Interviewer: Let's open on the starting design, an antibody Fv made of a heavy and a light variable domain. The target is a DUF7768 domain-containing protein from Actinobacteria bacterium ADurb.Bin444.

The target sequence: MKLIYTAGPYRAATPYDVRRNIERARDVAAALWRMGWAVVCPHANSAHLDGVVPEERFLEGDLEMLRRCDALVLIPGWHVSEGSRAEKAEAERHGIPVYVWPHDGAVLAGEVGATP

The starting heavy and light chains: VH: QVQLQHSGGGLEQPGGSLRISCAASGFTISGSRMSWVRQAPGKGLQWVSTIYGSGDTIHYADSVRGRFTVSRDTSKNMVYLQMNSLRVEDTALYYCVKMHKNRDFWGQGTLVTVSS VL: DIQMTQSPATLSVSPGETVTLSCRASQSIRSYLAWYRHKAGQAPMILVSGASNRASGAPARFSGSGYGTEFTLTITSLQSEDFAVYYCLQYYSFTFTFGQGTKVEVK

Folding the sequences together gives this model.
């Protein structure tokens, strides 16, 4: 079973837009689950936990989960998100493959179905 | 099983050009971090270049920037290093490397000799 | 770019001994440091990544430590395959740099 991390915007100016960011991330996660990936979606993991620890603790924990994944996928809006850029850089430093949603959807479907 | 098969090495004159290739099997190079590393006779390892999963992110060592170009063909699962304006100090055994988390895979290397 | 300096340059030891190799960075690289073993005639093998994380397939006798600018690799109970050249690699910057190597040879 291969494990994929979804990276994308979370914070926004309004609670409505934060919810929209979470929903977009969850939609991508659902598509990946249907392909046969196991999915780590930090938006779904830590939604509504803001304030339990300082924000950098969540980022550190998310990076630890990413390091244990087999791939990273970038969700639209990632390039203006500081958290998503940090996740991309960490994946690149560790040689974790980086994909872009939805452009790499076919590649991602092939990757999870491929045997060595 | 991951395998990296080299081709294209040989002898060139200073100022000449040469292209070396790395065929990957057992994984899809789409998304993957692929590197070139070289070792000159009697010298240590030297990183040359890296191409990242998107293909848009490429970095070169200062000693080769502007002279070498890394590229890939994802449909053929191939990585290439185009070496232009060759110098005697480019003489080395060139390795293609797949780096993935805390494990990497190295090809057998291909020898490039630059002499008049 | 970030310079990586290894010491000693050469180490003469007997099988079964414990050795410590050093690597110093010219600026902080946090924990983005890997160690490689390179035996003549073979491709390099990663031993440690993230300064202290033993690589998949690396023998348990290898351990790494360090943070920032100073790093060490410890090899306990040297085996015959451990007589080789060892390299550290920083991957903090995207212009990666290897140290110059430490040769471990039989006394």
């Amino acid at each position: 079973m291969k494990l994929i991390y979804t990276a994308g915007p979370y914070r926004a100016a309004t609670p409505y837009d934060v919810r929209r960011n979470i929903e977009r991330a969850r939609d991508v996660a659902a598509a990946l689950w249907r392909m046969g990936w196991a999915v780590v979606c930090p938006h779904a993991n830590s939604a509504h936990l803001d304030g339990v620890v300082p924000e950098e603790r969540f980022l550190e924990g998310d990076l630890e989960m990413l390091r244990r994944c087999d791939a990273l996928v970038l969700i639209p809006g990632w390039h203006v998100s500081e958290g998503s850029r940090a996740e991309k850089a960490e994946a690149e430093r560790h040689g974790i493959p980086v994909y872009v949603w939805p452009h790499d959807g076919a590649v991602l479907a092939g990757e999870v179905g491929a045997t060595p | 099983q991951v395998q990296l098969q080299h081709s294209g090495g040989g002898l060139e004159q200073p100022g000449g050009s040469l292209r070396i290739s790395c065929a990957a099997s057992g994984f899809t190079i789409s998304g993957s971090r692929m590197s070139w590393v070289r070792q000159a006779p009697g010298k240590g390892l030297q990183w040359v270049s890296t191409i990242y999963g998107s293909g848009d992110t490429i970095h070169y060592a200062d000693s080769v920037r502007g002279r070498f170009t890394v590229s890939r063909d994802t449909s053929k699962n191939m990585v290439y290093l185009q070496m232009n304006s060759l110098r005697v100090e480019d003489t080395a055994l060139y390795y293609c490397v797949k780096m993935h988390k805390n494990r990497d895979f190295w090809g057998q290397g291909t020898l490039v000799t630059v002499s008049s | 770019d970030i310079q990586m300096t290894q010491s000693p340059a050469t180490l003469s030891v007997s099988p079964g001994e414990t050795v410590t190799l050093s690597c110093r960075a010219s600026q902080s690289i946090r924990s983005y440091l890997a160690w490689y073993r390179h035996k003549a005639g073979q491709a390099p093998m990663i031993l440690v990544s993230g300064a202290s994380n033993r690589a998949s397939g690396a023998p348990a006798r290898f351990s790494g430590s360090g943070y920032g600018t100073e790093f060490t690799l410890t090899i306990t109970s040297l085996q015959s395959e451990d007589f080789a050249v060892y390299y550290c690699l920083q991957y903090y910057s995207f212009t990666f740099t290897f140290g110059q190597g430490t040769k471990v040879e039989v006394k």

How does it sit?

Designer: Everything here is computed: the structures are predictions, and so is every verdict on binding, with no measurement behind any of it. Numbering runs sequentially along each chain.

In the model, the heavy chain covers a patch built from several target loops and strand ends. In its first CDR, T28 hydrogen-bonds to target E111, the backbones of S30 and G31 bond to Y99 and V98, and the R33 side chain bonds to the backbone of E92 and R93. In the second, Y52 lies against E92. In the third, H100 rests on P97, while K101 forms a salt bridge with D70 and bonds to the backbone of C69 and H94. The light chain gathers around target R93, using Y32, Y91, Y92 and F94.

Interviewer: The first mutant is heavy-chain T to S at position 28, in the first CDR. If it were adopted, would it be worth keeping for binding purposes?

Designer: Not especially; predicted binding barely changes, so the template stays as it is. T28 hydrogen-bonds to target E111 and rests against it. S28 keeps a hydroxyl but loses a methyl group, and in the model only grazes E111. The contact fades without a visible cost, so it probably contributes little.

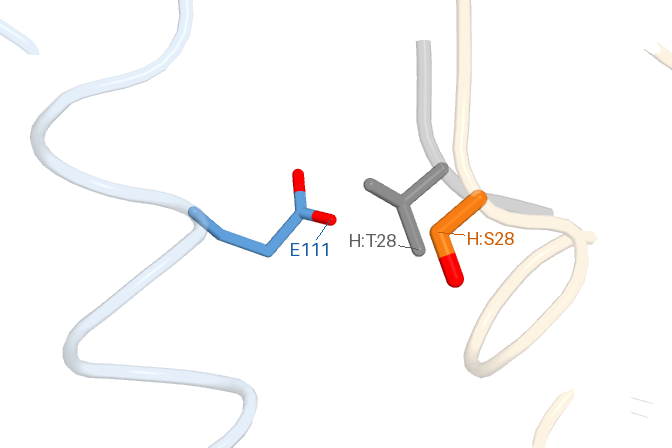
Heavy-chain T to S at position 28 beside target E111, with the old side chain in gray, the new one in orange and the target residue in blue. In every panel, a dashed line is a polar contact in that particular model; some don't hold up in repeat predictions, and the text doesn't count them.

Interviewer: Now light-chain Y to K at position 92, in the third CDR. Does predicted binding to the target drop?

Designer: No, it climbs, and K92 joins the template. The listed contact is the same before and after: the backbone at position 92 hydrogen-bonds to target R93. That bond doesn't depend on the side chain, so it survives the substitution. The contacts don't explain the gain, particularly as lysine and R93 are both positively charged.

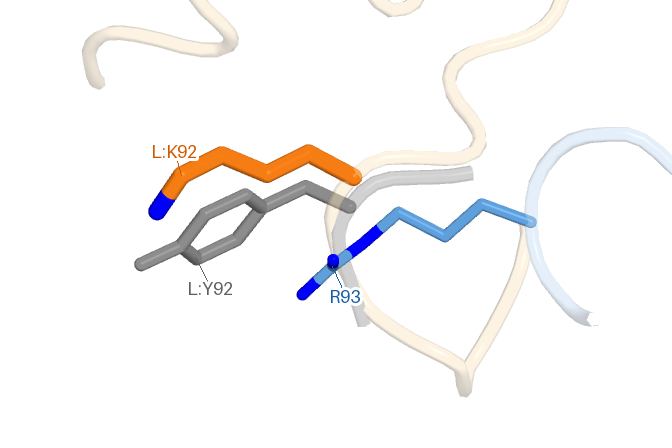
Light-chain Y to K at position 92, shown with target R93.

Interviewer: Next is heavy-chain H to F at position 100, in the third CDR. Does this mutant represent an improvement in binding to the target?

Designer: Yes, a large one by prediction, and F100 is carried forward. H100 only skims D70, H94, G95, I96 and P97 on the target. F100 settles firmly against D70, I96, P97 and P116. The likely reason is that phenylalanine is more hydrophobic than histidine, which suits a surface offering an isoleucine and two prolines.

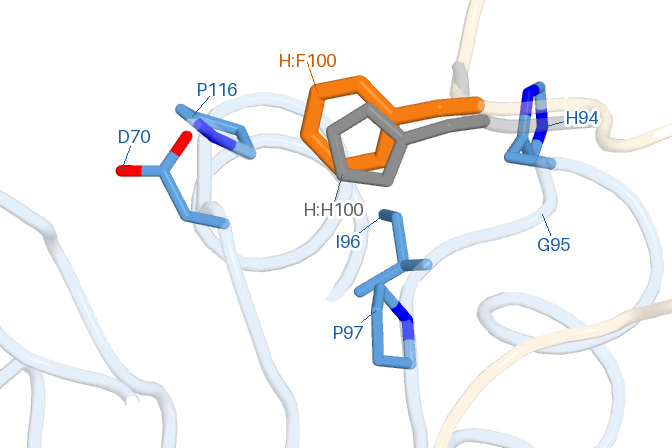
Heavy-chain H to F at position 100, with target D70, H94, G95, I96, P97 and P116.

Interviewer: Then heavy-chain Y to N at position 52, in the second CDR. Does the binder hold onto the target any differently?

Designer: Yes, it is predicted to lose some hold, so Y52 stays. On paper the mutant gains polar contacts: N52 hydrogen-bonds to target E92 while still touching it, and heavy-chain D56 forms a salt bridge with K88. But heavy-chain R33 loses its bond to the backbone of R93 and its contact with G95. The smaller asparagine may support the neighboring contacts less well than tyrosine's broad ring does.

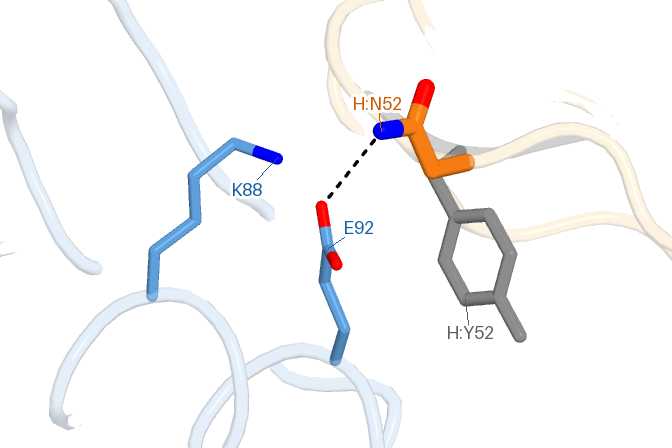
Heavy-chain Y to N at position 52, shown with target K88 and E92.

Interviewer: Light-chain Y to F at position 91, in the third CDR. If it were adopted, would it be worth keeping for binding purposes?

Designer: Not especially; binding is predicted to stay about level, and the template keeps Y91. Tyrosine lies against target R93, and phenylalanine does the same while also reaching H94. The two differ by one hydroxyl, so the aromatic ring is probably what counts here.

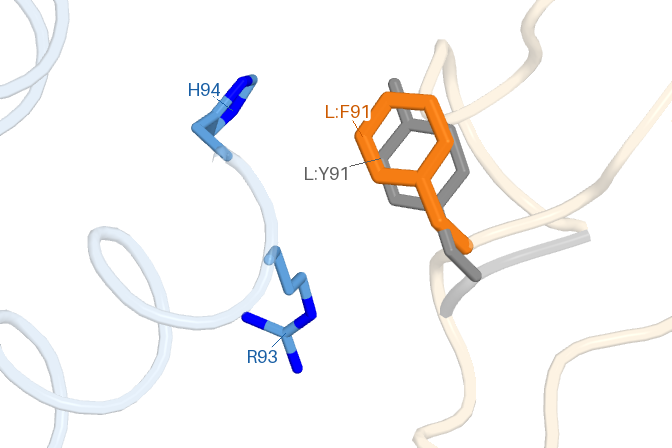
Light-chain Y to F at position 91, with target R93 and H94.

Interviewer: Same position, light-chain Y to R at 91. Does predicted binding to the target drop?

Designer: Yes, it drops, and the mutant is set aside. Y91 rests on target R93, whereas R91 makes only slight contact with it. The substitution removes the ring and sets one positive charge near another, and either change could plausibly weaken the contact.

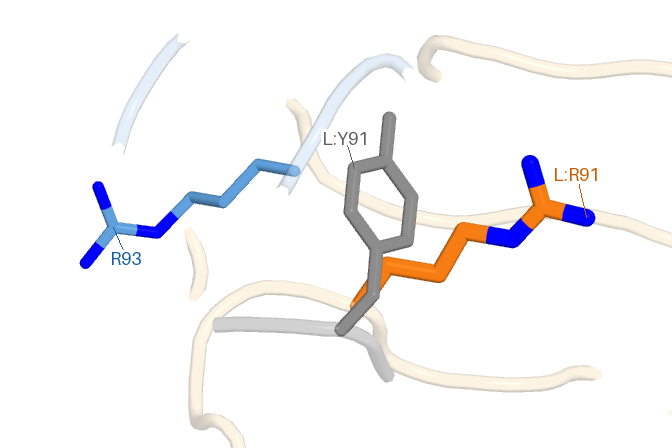
Light-chain Y to R at position 91 beside target R93.

Interviewer: And light-chain Y to K at position 91? Does this mutant represent an improvement in binding to the target?

Designer: No, it is a large predicted regression, so Y91 remains. K91 has no lasting contact with the target at all. Losses appear elsewhere too: heavy-chain K101 gives up a bond to the backbone of R68, and light-chain Y32 no longer lies against E90. As with arginine, the ring is gone and a positive charge has arrived close to R93, which probably explains at least part of the decline.

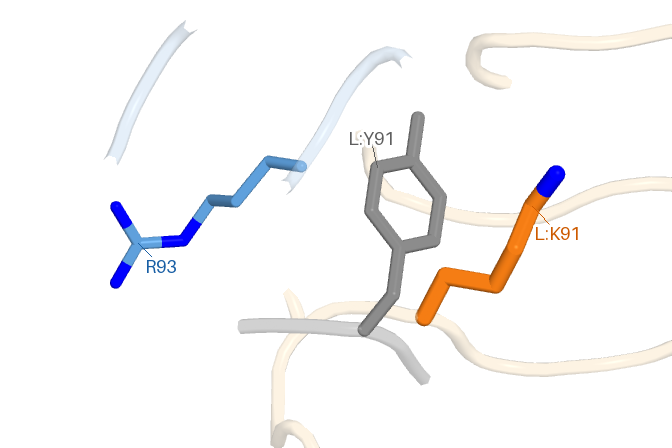
Light-chain Y to K at position 91, shown with target R93.

Interviewer: Back to the first heavy-chain CDR, with S to Y at position 30. Does the binder hold onto the target any differently?

Designer: Yes, it is predicted to hold on better, and Y30 enters the template. S30 is too small to do more than brush target Y99 and V107. Y30 lies against Y99, D104 and V107, and hydrogen-bonds to D104. A larger side chain that is both aromatic and polar seems to suit this mixed patch.

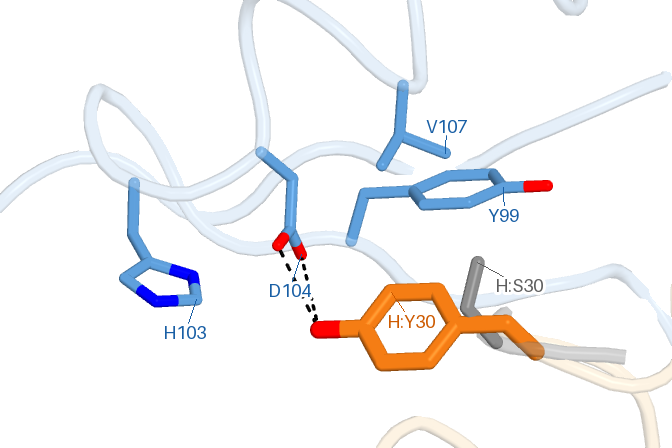
Heavy-chain S to Y at position 30, with target Y99, H103, D104 and V107.

Interviewer: Light-chain Y to R at position 91 comes up again, this time with Y30 in the template. If it were adopted, would it be worth keeping for binding purposes?

Designer: No, binding is again predicted to decline, and Y91 stays. The contact change repeats as well: the tyrosine rests on target R93, and the arginine scarcely meets it. The new tyrosine at heavy-chain position 30 doesn't alter the verdict, which fits the idea that R93 favors an aromatic ring here over a second positive charge.

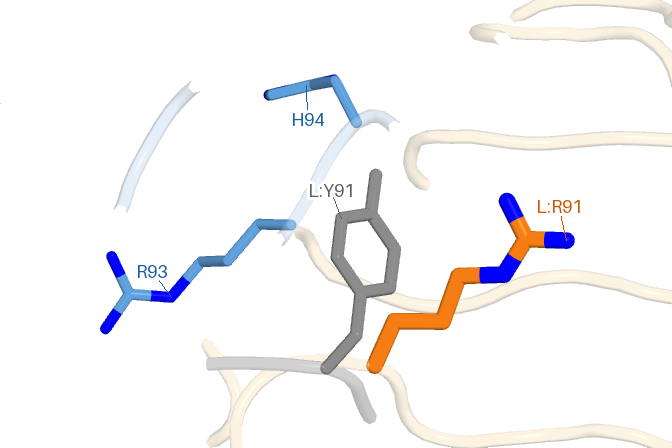
Light-chain Y to R at position 91 in the template carrying heavy-chain Y30, with target R93 and H94.

Interviewer: Heavy-chain R to Y at position 33, in the first CDR. Does predicted binding to the target drop?

Designer: Yes, and by a large margin, so R33 is retained. The R33 side chain hydrogen-bonds to the backbone of target E92 and R93 and rests on G95. Y33 touches more residues, namely E92, G95, I96, P97 and V98, but has none of those hydrogen bonds. Heavy-chain F100 also loses its contact with P116. The extra surface contact apparently doesn't make up for the lost polar ones.

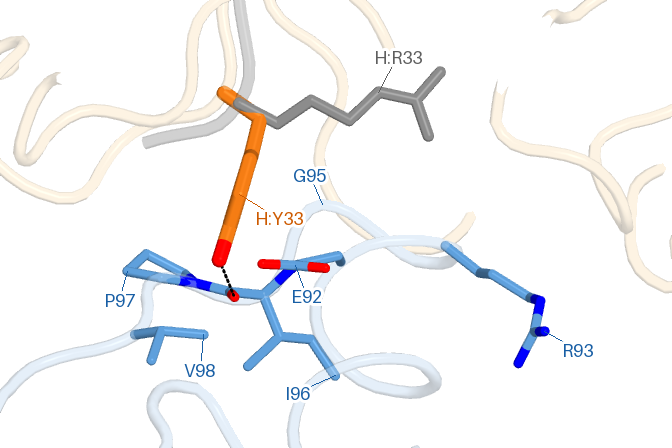
Heavy-chain R to Y at position 33, with target E92, R93, G95, I96, P97 and V98.

Interviewer: Light-chain K to E at position 92, reversing the charge. Does this mutant represent an improvement in binding to the target?

Designer: No; predicted binding is neither better nor worse, and the template keeps K92. The backbone bond to target R93 persists, and E92 adds a salt bridge to the same residue. However, light-chain R30 now sits close to R93, like charge near like. That may offset the new salt bridge, though the contacts can't settle it.

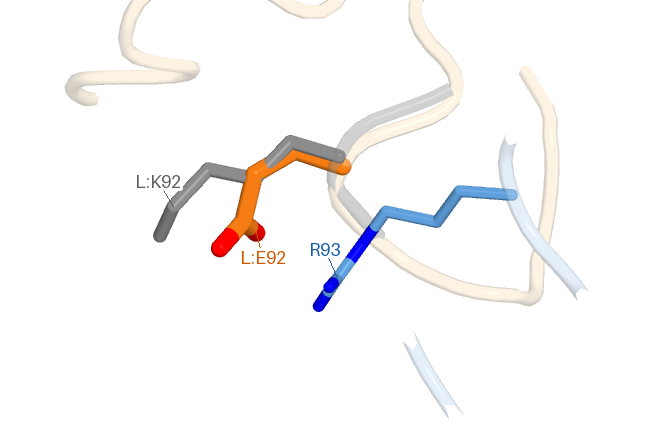
Light-chain K to E at position 92 beside target R93.

Interviewer: Heavy-chain F to N at position 100. Does the binder hold onto the target any differently?

Designer: Yes, it is predicted to lose a great deal of hold, so F100 stays. The phenylalanine lies against target D70, P97 and P116. N100 just grazes H94, G95, I96 and P97. A small polar side chain is a poor match for a largely hydrophobic surface, which is the probable reason.

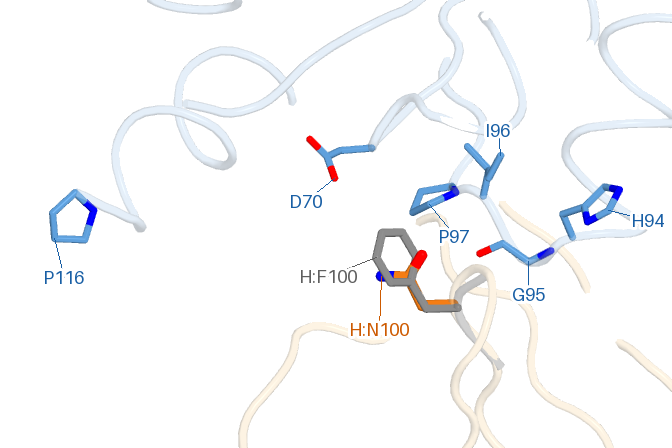
Heavy-chain F to N at position 100, with target D70, H94, G95, I96, P97 and P116.

Interviewer: Heavy-chain F to M at position 100 keeps a hydrophobic side chain there. If it were adopted, would it be worth keeping for binding purposes?

Designer: No, predicted binding declines sharply, and F100 is kept again. M100 has only faint contact with target H94 and G95, and the contacts with D70, P97 and P116 are gone. Heavy-chain T28 also loses its bond to E111, although the serine mutant at 28 suggests that loss alone costs little. Since methionine is hydrophobic too, the flat aromatic ring itself seems to matter.

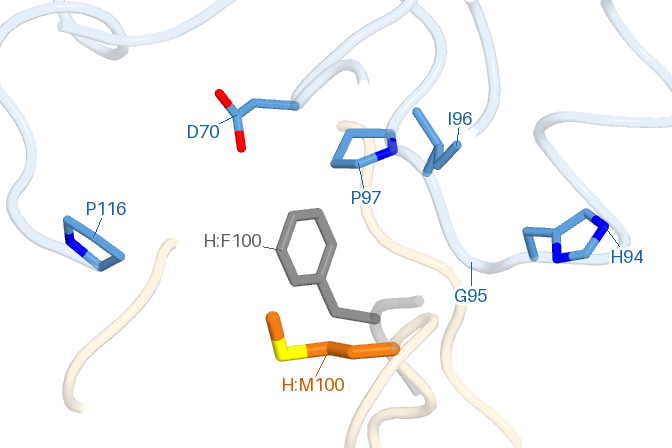
Heavy-chain F to M at position 100, with target D70, H94, G95, I96, P97 and P116.

Interviewer: Heavy-chain G to L at position 31, in the first CDR. Does predicted binding to the target drop?

Designer: Yes, it drops heavily, and G31 remains. The glycine pairs backbone to backbone with target V98. L31 loses that pairing and rests on Y99 instead. Around it, T28 loses its bond to E111, Y30 its contact with Y99, and R33 its bond to the backbone of E92. Leucine's bulk probably doesn't fit where glycine lets the two backbones meet.

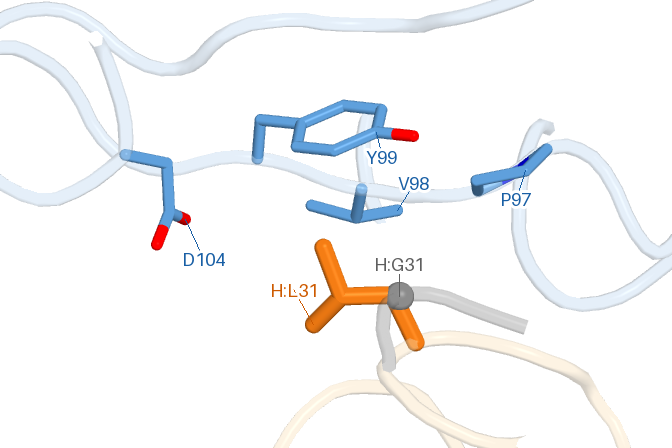
Heavy-chain G to L at position 31, with target P97, V98, Y99 and D104.

Interviewer: Heavy-chain S to R at position 32, also in the first CDR. Does this mutant represent an improvement in binding to the target?

Designer: Yes, a predicted improvement, and R32 joins the template. S32 makes only a light contact with target P97. R32 rests on P97, forms a salt bridge with E111, and hydrogen-bonds to Y99 and to the backbone of T115 and P116. Heavy-chain K98 and K101 also gain bonds to the backbone of P116 and R67. The arginine does come near K2, another positive charge, but its long, charged side chain seems to gain more than that costs.

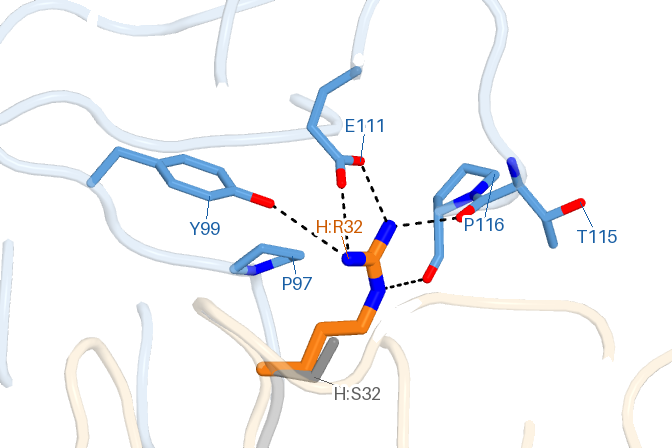
Heavy-chain S to R at position 32, with target P97, Y99, E111, T115 and P116.

Interviewer: Where does that leave the design?

Designer: The last template is the overall best, predicted to bind far better than the start. It carries four substitutions: heavy-chain S to Y at 30, S to R at 32 and H to F at 100, plus light-chain Y to K at 92.

The final heavy and light chains: VH: QVQLQHSGGGLEQPGGSLRISCAASGFTIYGRRMSWVRQAPGKGLQWVSTIYGSGDTIHYADSVRGRFTVSRDTSKNMVYLQMNSLRVEDTALYYCVKMFKNRDFWGQGTLVTVSS VL: DIQMTQSPATLSVSPGETVTLSCRASQSIRSYLAWYRHKAGQAPMILVSGASNRASGAPARFSGSGYGTEFTLTITSLQSEDFAVYYCLQYKSFTFTFGQGTKVEVK

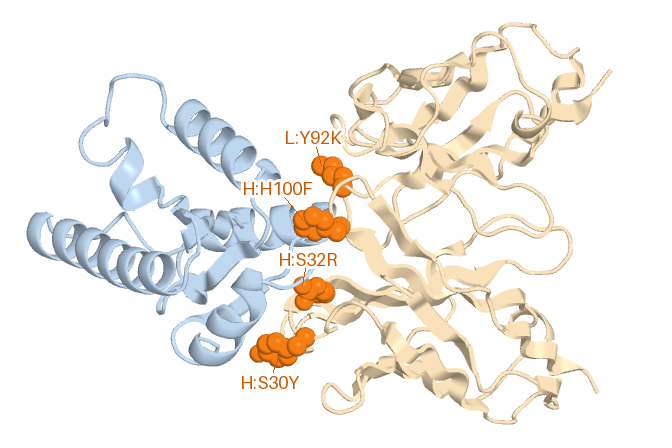
The whole final complex, with the target in pale blue, the binder in pale orange and the side chains that differ from the start as orange spheres.

Interviewer: So what does this target want from a binder?

Designer: The predictions favor a heavy chain that does most of the work. At position 100 they favor phenylalanine, against target I96, P97 and P116; histidine, asparagine and methionine all rank well below it, so being aromatic or hydrophobic alone isn't enough. Position 33 favors arginine, which reaches the target's backbone, over a tyrosine that touches more but bonds less. Position 31 favors glycine over leucine, keeping the backbone pairing with V98. Position 30 favors tyrosine over serine, and position 32 favors arginine, with E111 close enough for a salt bridge. Position 52 favors tyrosine over asparagine, even though asparagine gains a hydrogen bond.

On the light chain, position 91 wants an aromatic ring against R93. Tyrosine and phenylalanine rank about equal, while arginine and lysine are best avoided. Position 92 is more tolerant: its backbone makes the steady bond, lysine and glutamate come out level, and lysine's edge over tyrosine remains unexplained.

The broader lesson is to weigh which contacts change, not how many. Whether any of these designs truly binds is still unknown.